The target is a DNA topoisomerase from Trichococcus, possibly a single domain of it.

Target sequence: MSDTFFQEKTREQVLEWLRVKYDKGFRYVVRDCVNDTWLVIYSMKPKRYMDDGCWGYRERDFDNIESMPAEIIRNSDMHEISWNNRSPTDLEKLLKIGVK

Starting nanobody (VHH), numbered sequentially along the chain: QVQLVESGGGLVQAGDSLRLSCAASGRTFIIATTAWFRQAPGKEREFVAAIFRFLDSTYYADSVRGRFTISKDNAKNTVNLRMNSLKSEDTAIYYCAASRNYEIMGSPDPSQYNYWGQGTQVTVSS

A model of the two together, with the target as the first chain:
Amino acid sequence: MSDTFFQEKTREQVLEWLRVKYDKGFRYVVRDCVNDTWLVIYSMKPKRYMDDGCWGYRERDFDNIESMPAEIIRNSDMHEISWNNRSPTDLEKLLKIGVK
Amino acid sequence: QVQLVESGGGLVQAGDSLRLSCAASGRTFIIATTAWFRQAPGKEREFVAAIFRFLDSTYYADSVRGRFTISKDNAKNTVNLRMNSLKSEDTAIYYCAASRNYEIMGSPDPSQYNYWGQGTQVTVSS
């Protein structure tokens, strides 16, 4: 049960999970400096907070009633999603949504 | 970064119930676990209960299991502690604490918690 939540997920498992979450309204995936064995997803574009070592919703979006709480998945080896990326990874591009 | 504010403390009689609330503000998205600790006069701070944000997992000290219930309201950024069947031994300052570490789900070790409130006094008269 909770063991599955904490298990490392493969790239294929992450991509399947991301597609499900995209259909529910998530749009971005990131990797924080803190908790770097996890990926974090957001429904609105997050900001990188250098002093906290993590991404997070912009202050103006904290009270947005349509923002969904961030969700996490354990994955250590999708290195293209990195704290050092200057922008969050766009799920439409990652999942090739709308590309033929 | 994150501020935690406890409320709901007070003076009650043994056998009474009391509900504490912990309101989080600021960059609350960094919180993974919220816990309650308490400190009685002359004693070290002790773990009471914890709740993990991403699951419904709850953890309790043996001394409060069955009497206290921790719950969360993620939409309001609050964590509540319902305390039933209060005893004089429950008299303490109750602190809300939070950890940002996704690997910590209910640690009794205060050093694992990054953020602390100022505390709220609970006094149980016999």

Nothing here was measured: all structures and all effects on binding are a model's predictions.

## Mutant 1: Y102K, E103F

With Y102K and E103F in CDR3, predicted affinity falls far below that of the starting design, the first incumbent. In the incumbent, Y102 lies against target N35, W38 and I72 and hydrogen-bonds to N35 through its backbone, while E103 makes a hydrogen bond to target W38 and a salt bridge to R74. The mutant has no reliable pose. Losing the ring, the acid or both could be responsible.

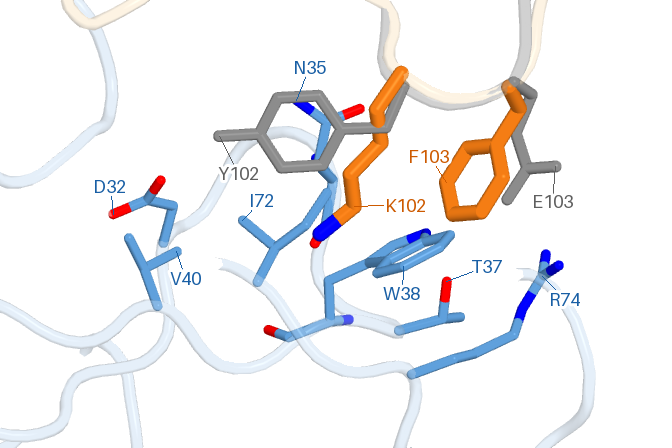
Y102K and E103F overlaid on the incumbent's pose near target N35, W38, I72 and R74, with old side chains gray, new ones orange and target residues blue. In every panel, a dashed line is a polar contact in that particular model; the text goes by what most predictions agree on, which may be fewer bonds.

## Mutant 2: N101S, Y102H

The CDR3 pair N101S and Y102H is much less likely to bind, by the model, which cannot place the mutant with confidence. Binder N101 only grazes target N35, so the likelier cause is Y102H: a smaller, more polar ring may cover target W38 and I72 poorly. The pairing leaves this unproven.

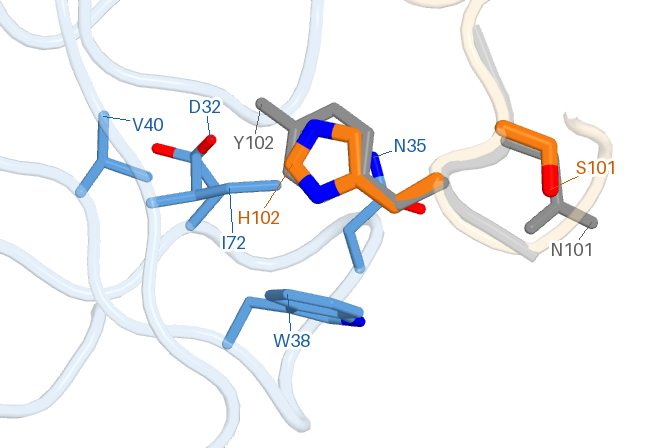
Y102H and N101S beside target N35, W38 and I72.

## Mutant 3: N101Q, E103I

Predicted affinity is far lower with N101Q and E103I, and again no dependable pose emerges. Binder Y102 is retained this time. Glutamine keeps the amide at 101, whereas isoleucine at 103 can neither hydrogen-bond to target W38 nor pair with R74, which suggests that the acid matters.

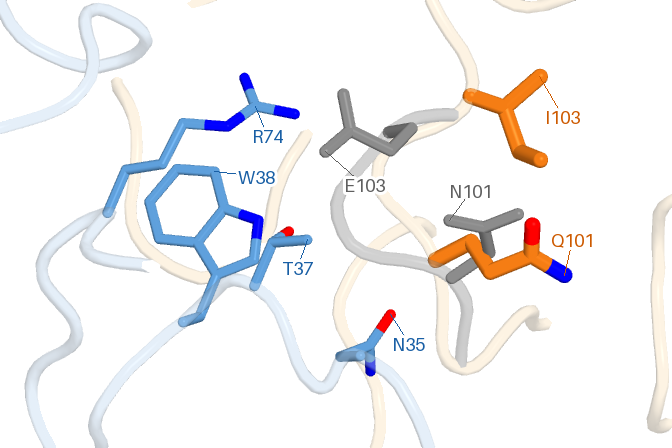
E103I and N101Q overlaid on the incumbent's pose near target N35, W38 and R74.

## Mutant 4: E103D, M105S

E103D with M105S, both in CDR3, raises predicted affinity, and this mutant becomes the incumbent. Binder D103 keeps both bonds, to target W38 and R74, and S105 still rests against helical F6 of the target. The unchanged contacts do not explain the gain. Shorter side chains may lose less freedom on binding, but neither mutation can be credited alone.

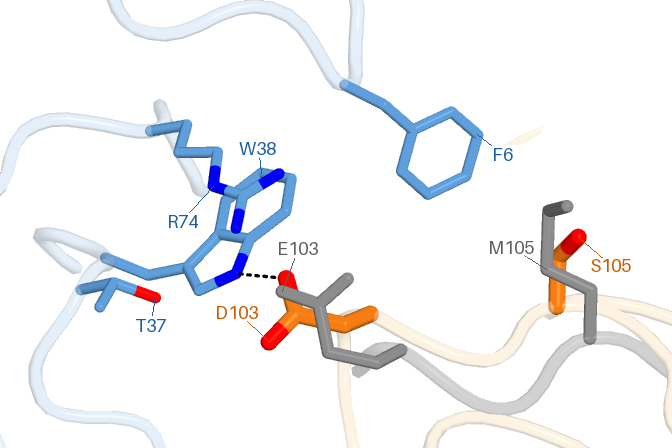
E103D and M105S beside target F6, W38 and R74.

## Mutant 5: R100L, S105D

R100L and S105D together are expected to hurt badly. Binder R100, in CDR3, packs against target V34 and hydrogen-bonds to the backbone of target D52. Leucine loses both contacts, keeping only the main-chain bond to target N35, and the nanobody shifts. Arginine's reach and polar tip probably suit these loops, although binder D105 also puts a charge against target F6.

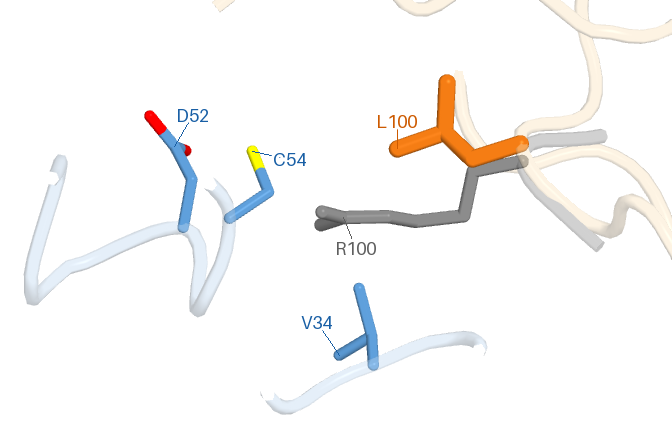
R100L beside target V34, D52 and C54.

## Mutant 6: F52W, D103R

Combining F52W in CDR2 with D103R gives a mutant that is far inferior by the score and has no trustworthy pose. Binder F52 had lain against target F5 and F6, where tryptophan would need more room. Arginine at 103 replaces a salt bridge with a like charge facing target R74, a plausible cause of the decline by itself.

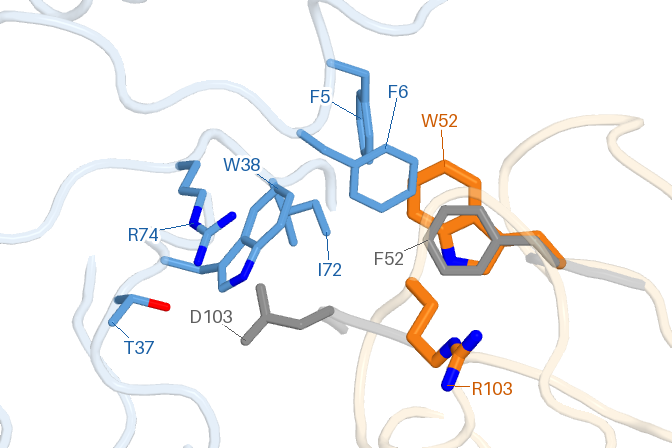
D103R and F52W overlaid on the incumbent's pose near target F5, F6, W38 and R74.

## Mutant 7: F29I, I30F

Predicted affinity falls when F29I and I30F swap two CDR1 side chains. Binder F29 packs against target Y49, G56 and F62, whereas I29 meets Y42, Y57 and A70. At binder position 30, a glancing contact with target C54 becomes packing on D52 and C54. The new contacts apparently fail to make up for the old ones.

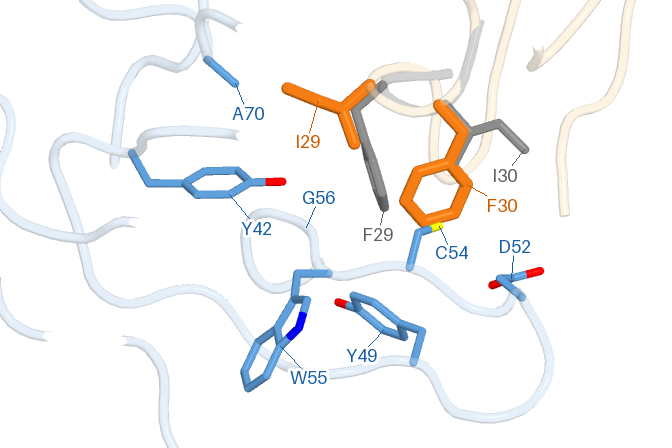
F29I and I30F among target Y42, Y49, D52, C54, G56 and A70.

## Mutant 8: R27G, F52Y

R27G in CDR1 and F52Y in CDR2 give higher predicted affinity, and both are carried forward. Binder R27 had packed on target Y49 and D52 and formed a salt bridge with the latter; glycine merely brushes target Y57, R58 and E59. Binder Y52 stays on target F5 and F6. The pose moves, and binder F29 trades target F62 for C54. Glycine may let the loop settle more comfortably, though its effect is not isolated. The salt bridge is evidently dispensable.

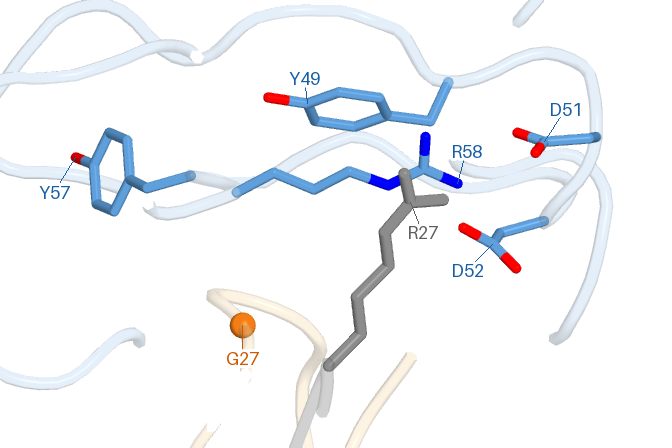
R27G beside target Y49, D52, Y57 and R58.

## Mutant 9: D103W

D103W alone sharply lowers predicted affinity and leaves the pose unresolved. Here the loss belongs to one position. A bulky indole replaces the carboxylate that bonds to target W38 and R74, and the nearby target tryptophan is apparently not enough to make an aromatic side chain suitable.

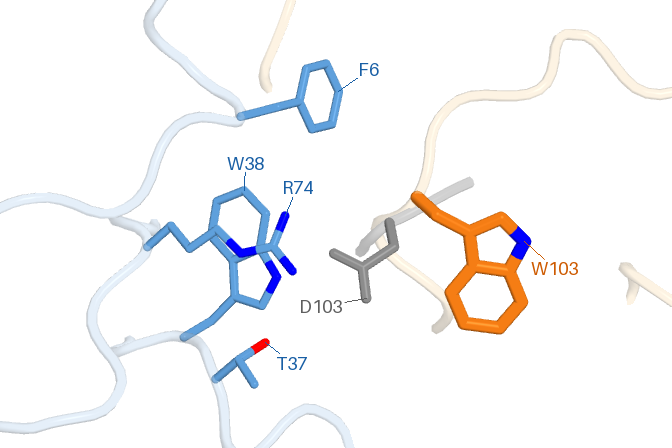
D103W overlaid on the incumbent's pose near target T37, W38 and R74.

## Mutant 10: L55F, S105W

With L55F in CDR2 and S105W in CDR3, predicted affinity is essentially unchanged, so the incumbent stays. Binder F55 keeps leucine's contacts with target F5 and F6 and adds S2, while W105 packs on target F6, which serine now only skims. Elsewhere, binder F29 loses target C54. The target helix seems to accommodate larger rings here without rewarding them.

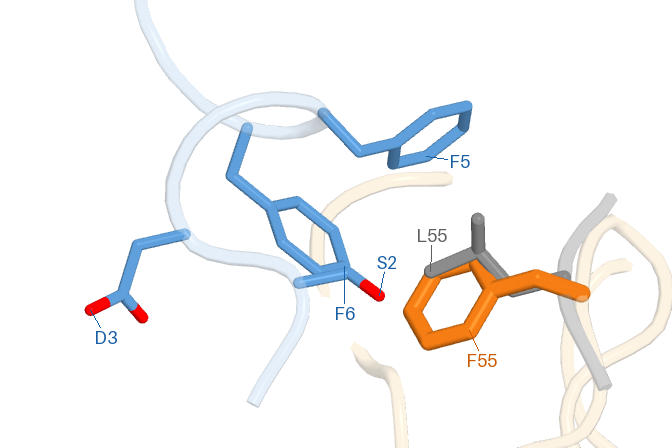
L55F beside target S2, F5 and F6.

## Mutant 11: F29K, F54W

The mutant carrying F29K and F54W is much less likely to bind, by the model. Binder K29 keeps target Y49, D52 and C54, loses R58 and gains a salt bridge to D52. In CDR2, F54 had contacted both target F5 and I72, but W54 rests only on A70, and the pose is displaced. The new ion pair does not rescue the mutant, perhaps because hydrophobic packing is worth more.

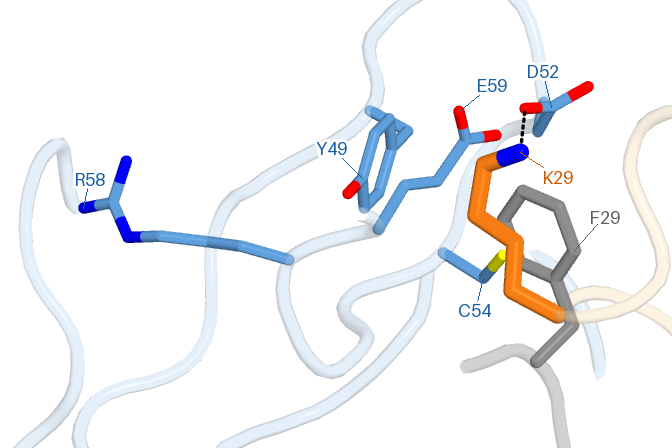
F29K beside target Y49, D52, C54 and R58.

## Mutant 12: R53Y, N101Y

Predicted affinity drops steeply with R53Y in CDR2 and N101Y in CDR3, and no convincing complex forms. The original residues have only marginal contacts, binder R53 with target P69 and N101 with target N35, so lost contacts explain little. The rings might crowd the interface or alter the loops.

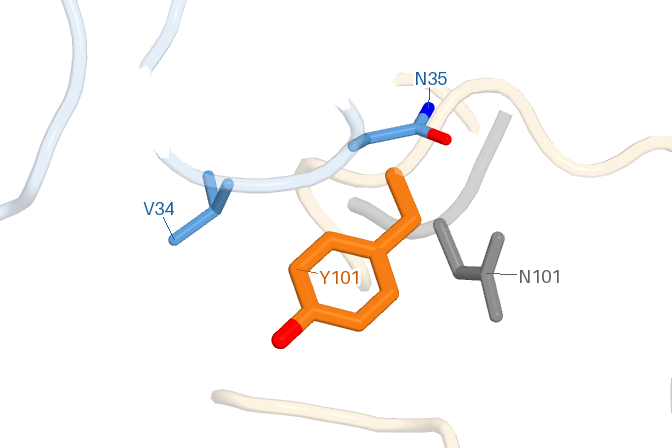
N101Y beside target V34 and N35.

## Mutant 13: D103Y

D103Y on its own is far inferior by the score, with an uncertain pose. Tyrosine's hydroxyl can form hydrogen bonds, but it sits on a large ring and carries no charge to pair with target R74. With the tryptophan result, this points to a need for a compact acid beside target W38 and R74.

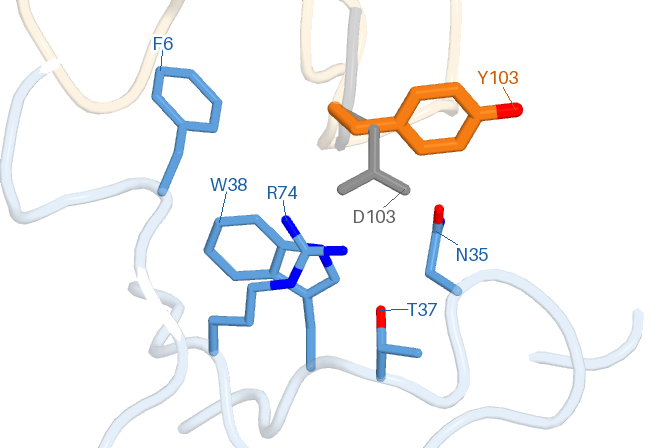
D103Y overlaid on the incumbent's pose near target W38 and R74.

## Mutant 14: Y52R, F54N

The CDR2 mutations Y52R and F54N are expected to hurt greatly, and the model finds no settled pose. Two rings go at once: binder Y52 from target F5 and F6, and F54 from target F5 and I72. Polar replacements probably cover this hydrophobic surface poorly, but their separate costs are unknown.

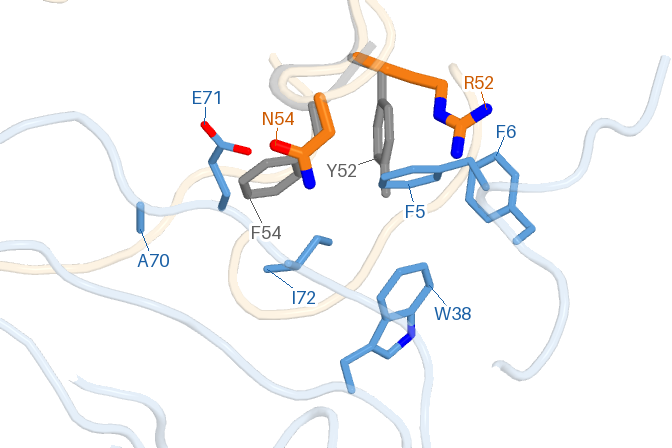
F54N and Y52R overlaid on the incumbent's pose near target F5, F6 and I72.

## Mutant 15: I30A, Y102W

Predicted affinity is lower with I30A and Y102W. Binder W102 preserves tyrosine's contacts with target N35, W38 and I72 and also reaches V40. However, binder A30 gives up isoleucine's packing on target Y42 and only brushes C54, while binder F54 loses target F5. A larger ring thus fits at 102, but the losses elsewhere may outweigh any benefit.

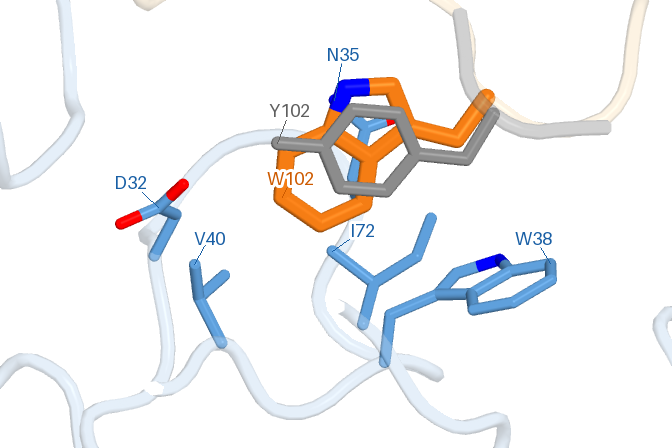
Y102W beside target N35, W38, V40 and I72.

## Mutant 16: F54Y, D103G

F54Y with D103G causes a large fall in predicted affinity, and the nanobody cannot be reliably positioned. Glycine removes the side chain that bonds to target W38 and R74, so excess bulk is unlikely to be the only problem with replacements at 103. That loss obscures whether the added hydroxyl at binder position 54 is tolerated near target F5 and I72.

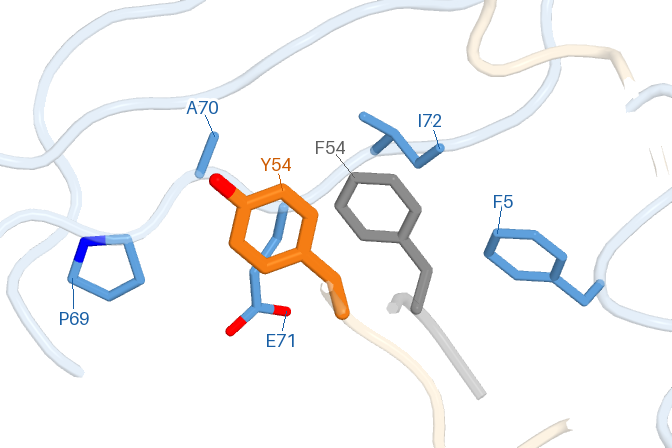
F54Y near target F5, A70, E71 and I72.

## Mutant 17: Y52D

Predicted affinity rises with Y52D alone, making this the incumbent. The binder's new aspartate has no persistent target contact, so the tyrosine's packing on target F5 and F6 is lost. In CDR1, meanwhile, binder T28 gains a backbone hydrogen bond to target D52. Removing the ring may allow slightly better seating, although the local contacts do not explain the gain. In hindsight, the decline of mutant 14 more likely reflects F54N or the introduced arginine than the absence of this ring.

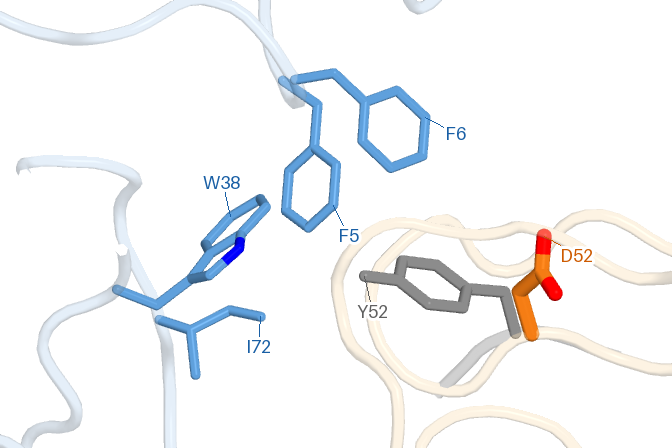
Y52D near target F5, F6, W38 and I72.

## Mutant 18: L55E, N114D

Adding L55E and N114D makes predicted affinity much lower. Binder L55 covers target F5 and F6, but glutamate retains only F5. Position 114, in CDR3, has no lasting target contact as either residue. Binder F54 gains target E71, while R100 loses target V34. A charge against the hydrophobic helix face is the likelier cause, though the extra negative charge at 114 could contribute.

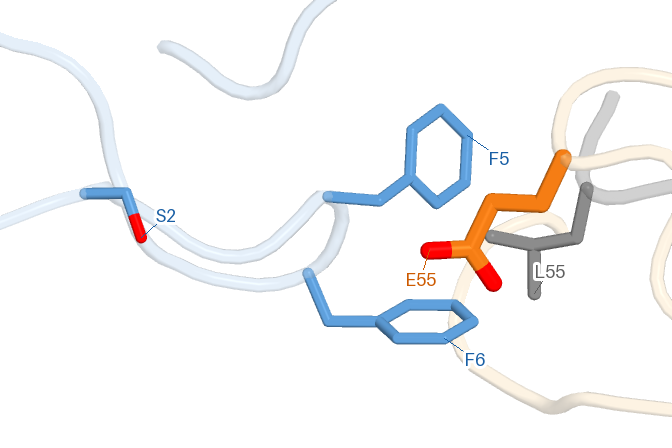
L55E beside target S2, F5 and F6.

## The resulting design

The best design is mutant 17, which differs from the start by R27G, F52D, E103D and M105S. Its predicted affinity is far higher than the starting design's, and its interface is modelled with confidence.

Final sequence: QVQLVESGGGLVQAGDSLRLSCAASGGTFIIATTAWFRQAPGKEREFVAAIDRFLDSTYYADSVRGRFTISKDNAKNTVNLRMNSLKSEDTAIYYCAASRNYDISGSPDPSQYNYWGQGTQVTVSS

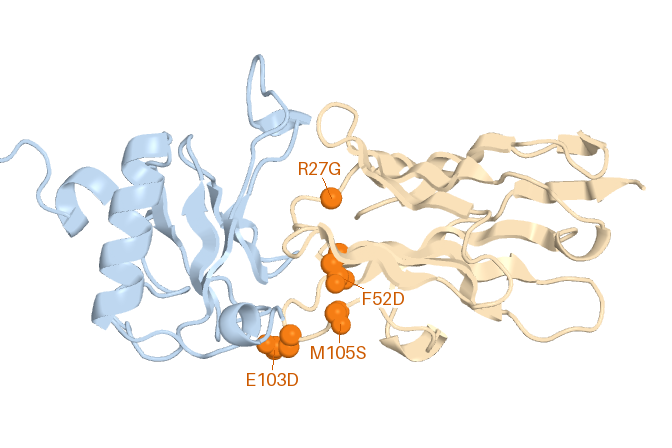
The whole final complex, with the target pale blue, the binder pale orange and the side chains that differ from the start as orange spheres.

The predictions most clearly favor an acid at binder position 103, bonded to target W38 and R74. Aspartate and glutamate both serve, and every mutant without one loses a dependable pose. Beside it, they favor a large aromatic at 102 over target N35, W38 and I72, and arginine at 100, reaching target V34 and the D52 backbone. Both also hold target N35 through main-chain hydrogen bonds.

In CDR2, the predictions favor phenylalanine at 54 against target F5 and I72, and a hydrophobic residue such as leucine at 55 against F5 and F6. In CDR1, binder T28 packs on target Y49 and R58 and hydrogen-bonds to D52, which binder F29 also contacts. Apart from position 103, these preferences rest on paired mutations or modelled contacts and are less certain.

The changes to avoid, by the model, are removing the acid at 103 and, more tentatively, placing polar or charged residues at 54, 55 or 102, or bulky rings at 53 and 101 together. Extra contacts are not reliably rewarded: the best design has shorter side chains at all four changed positions and needs neither the salt bridge from binder position 27 nor the ring at 52.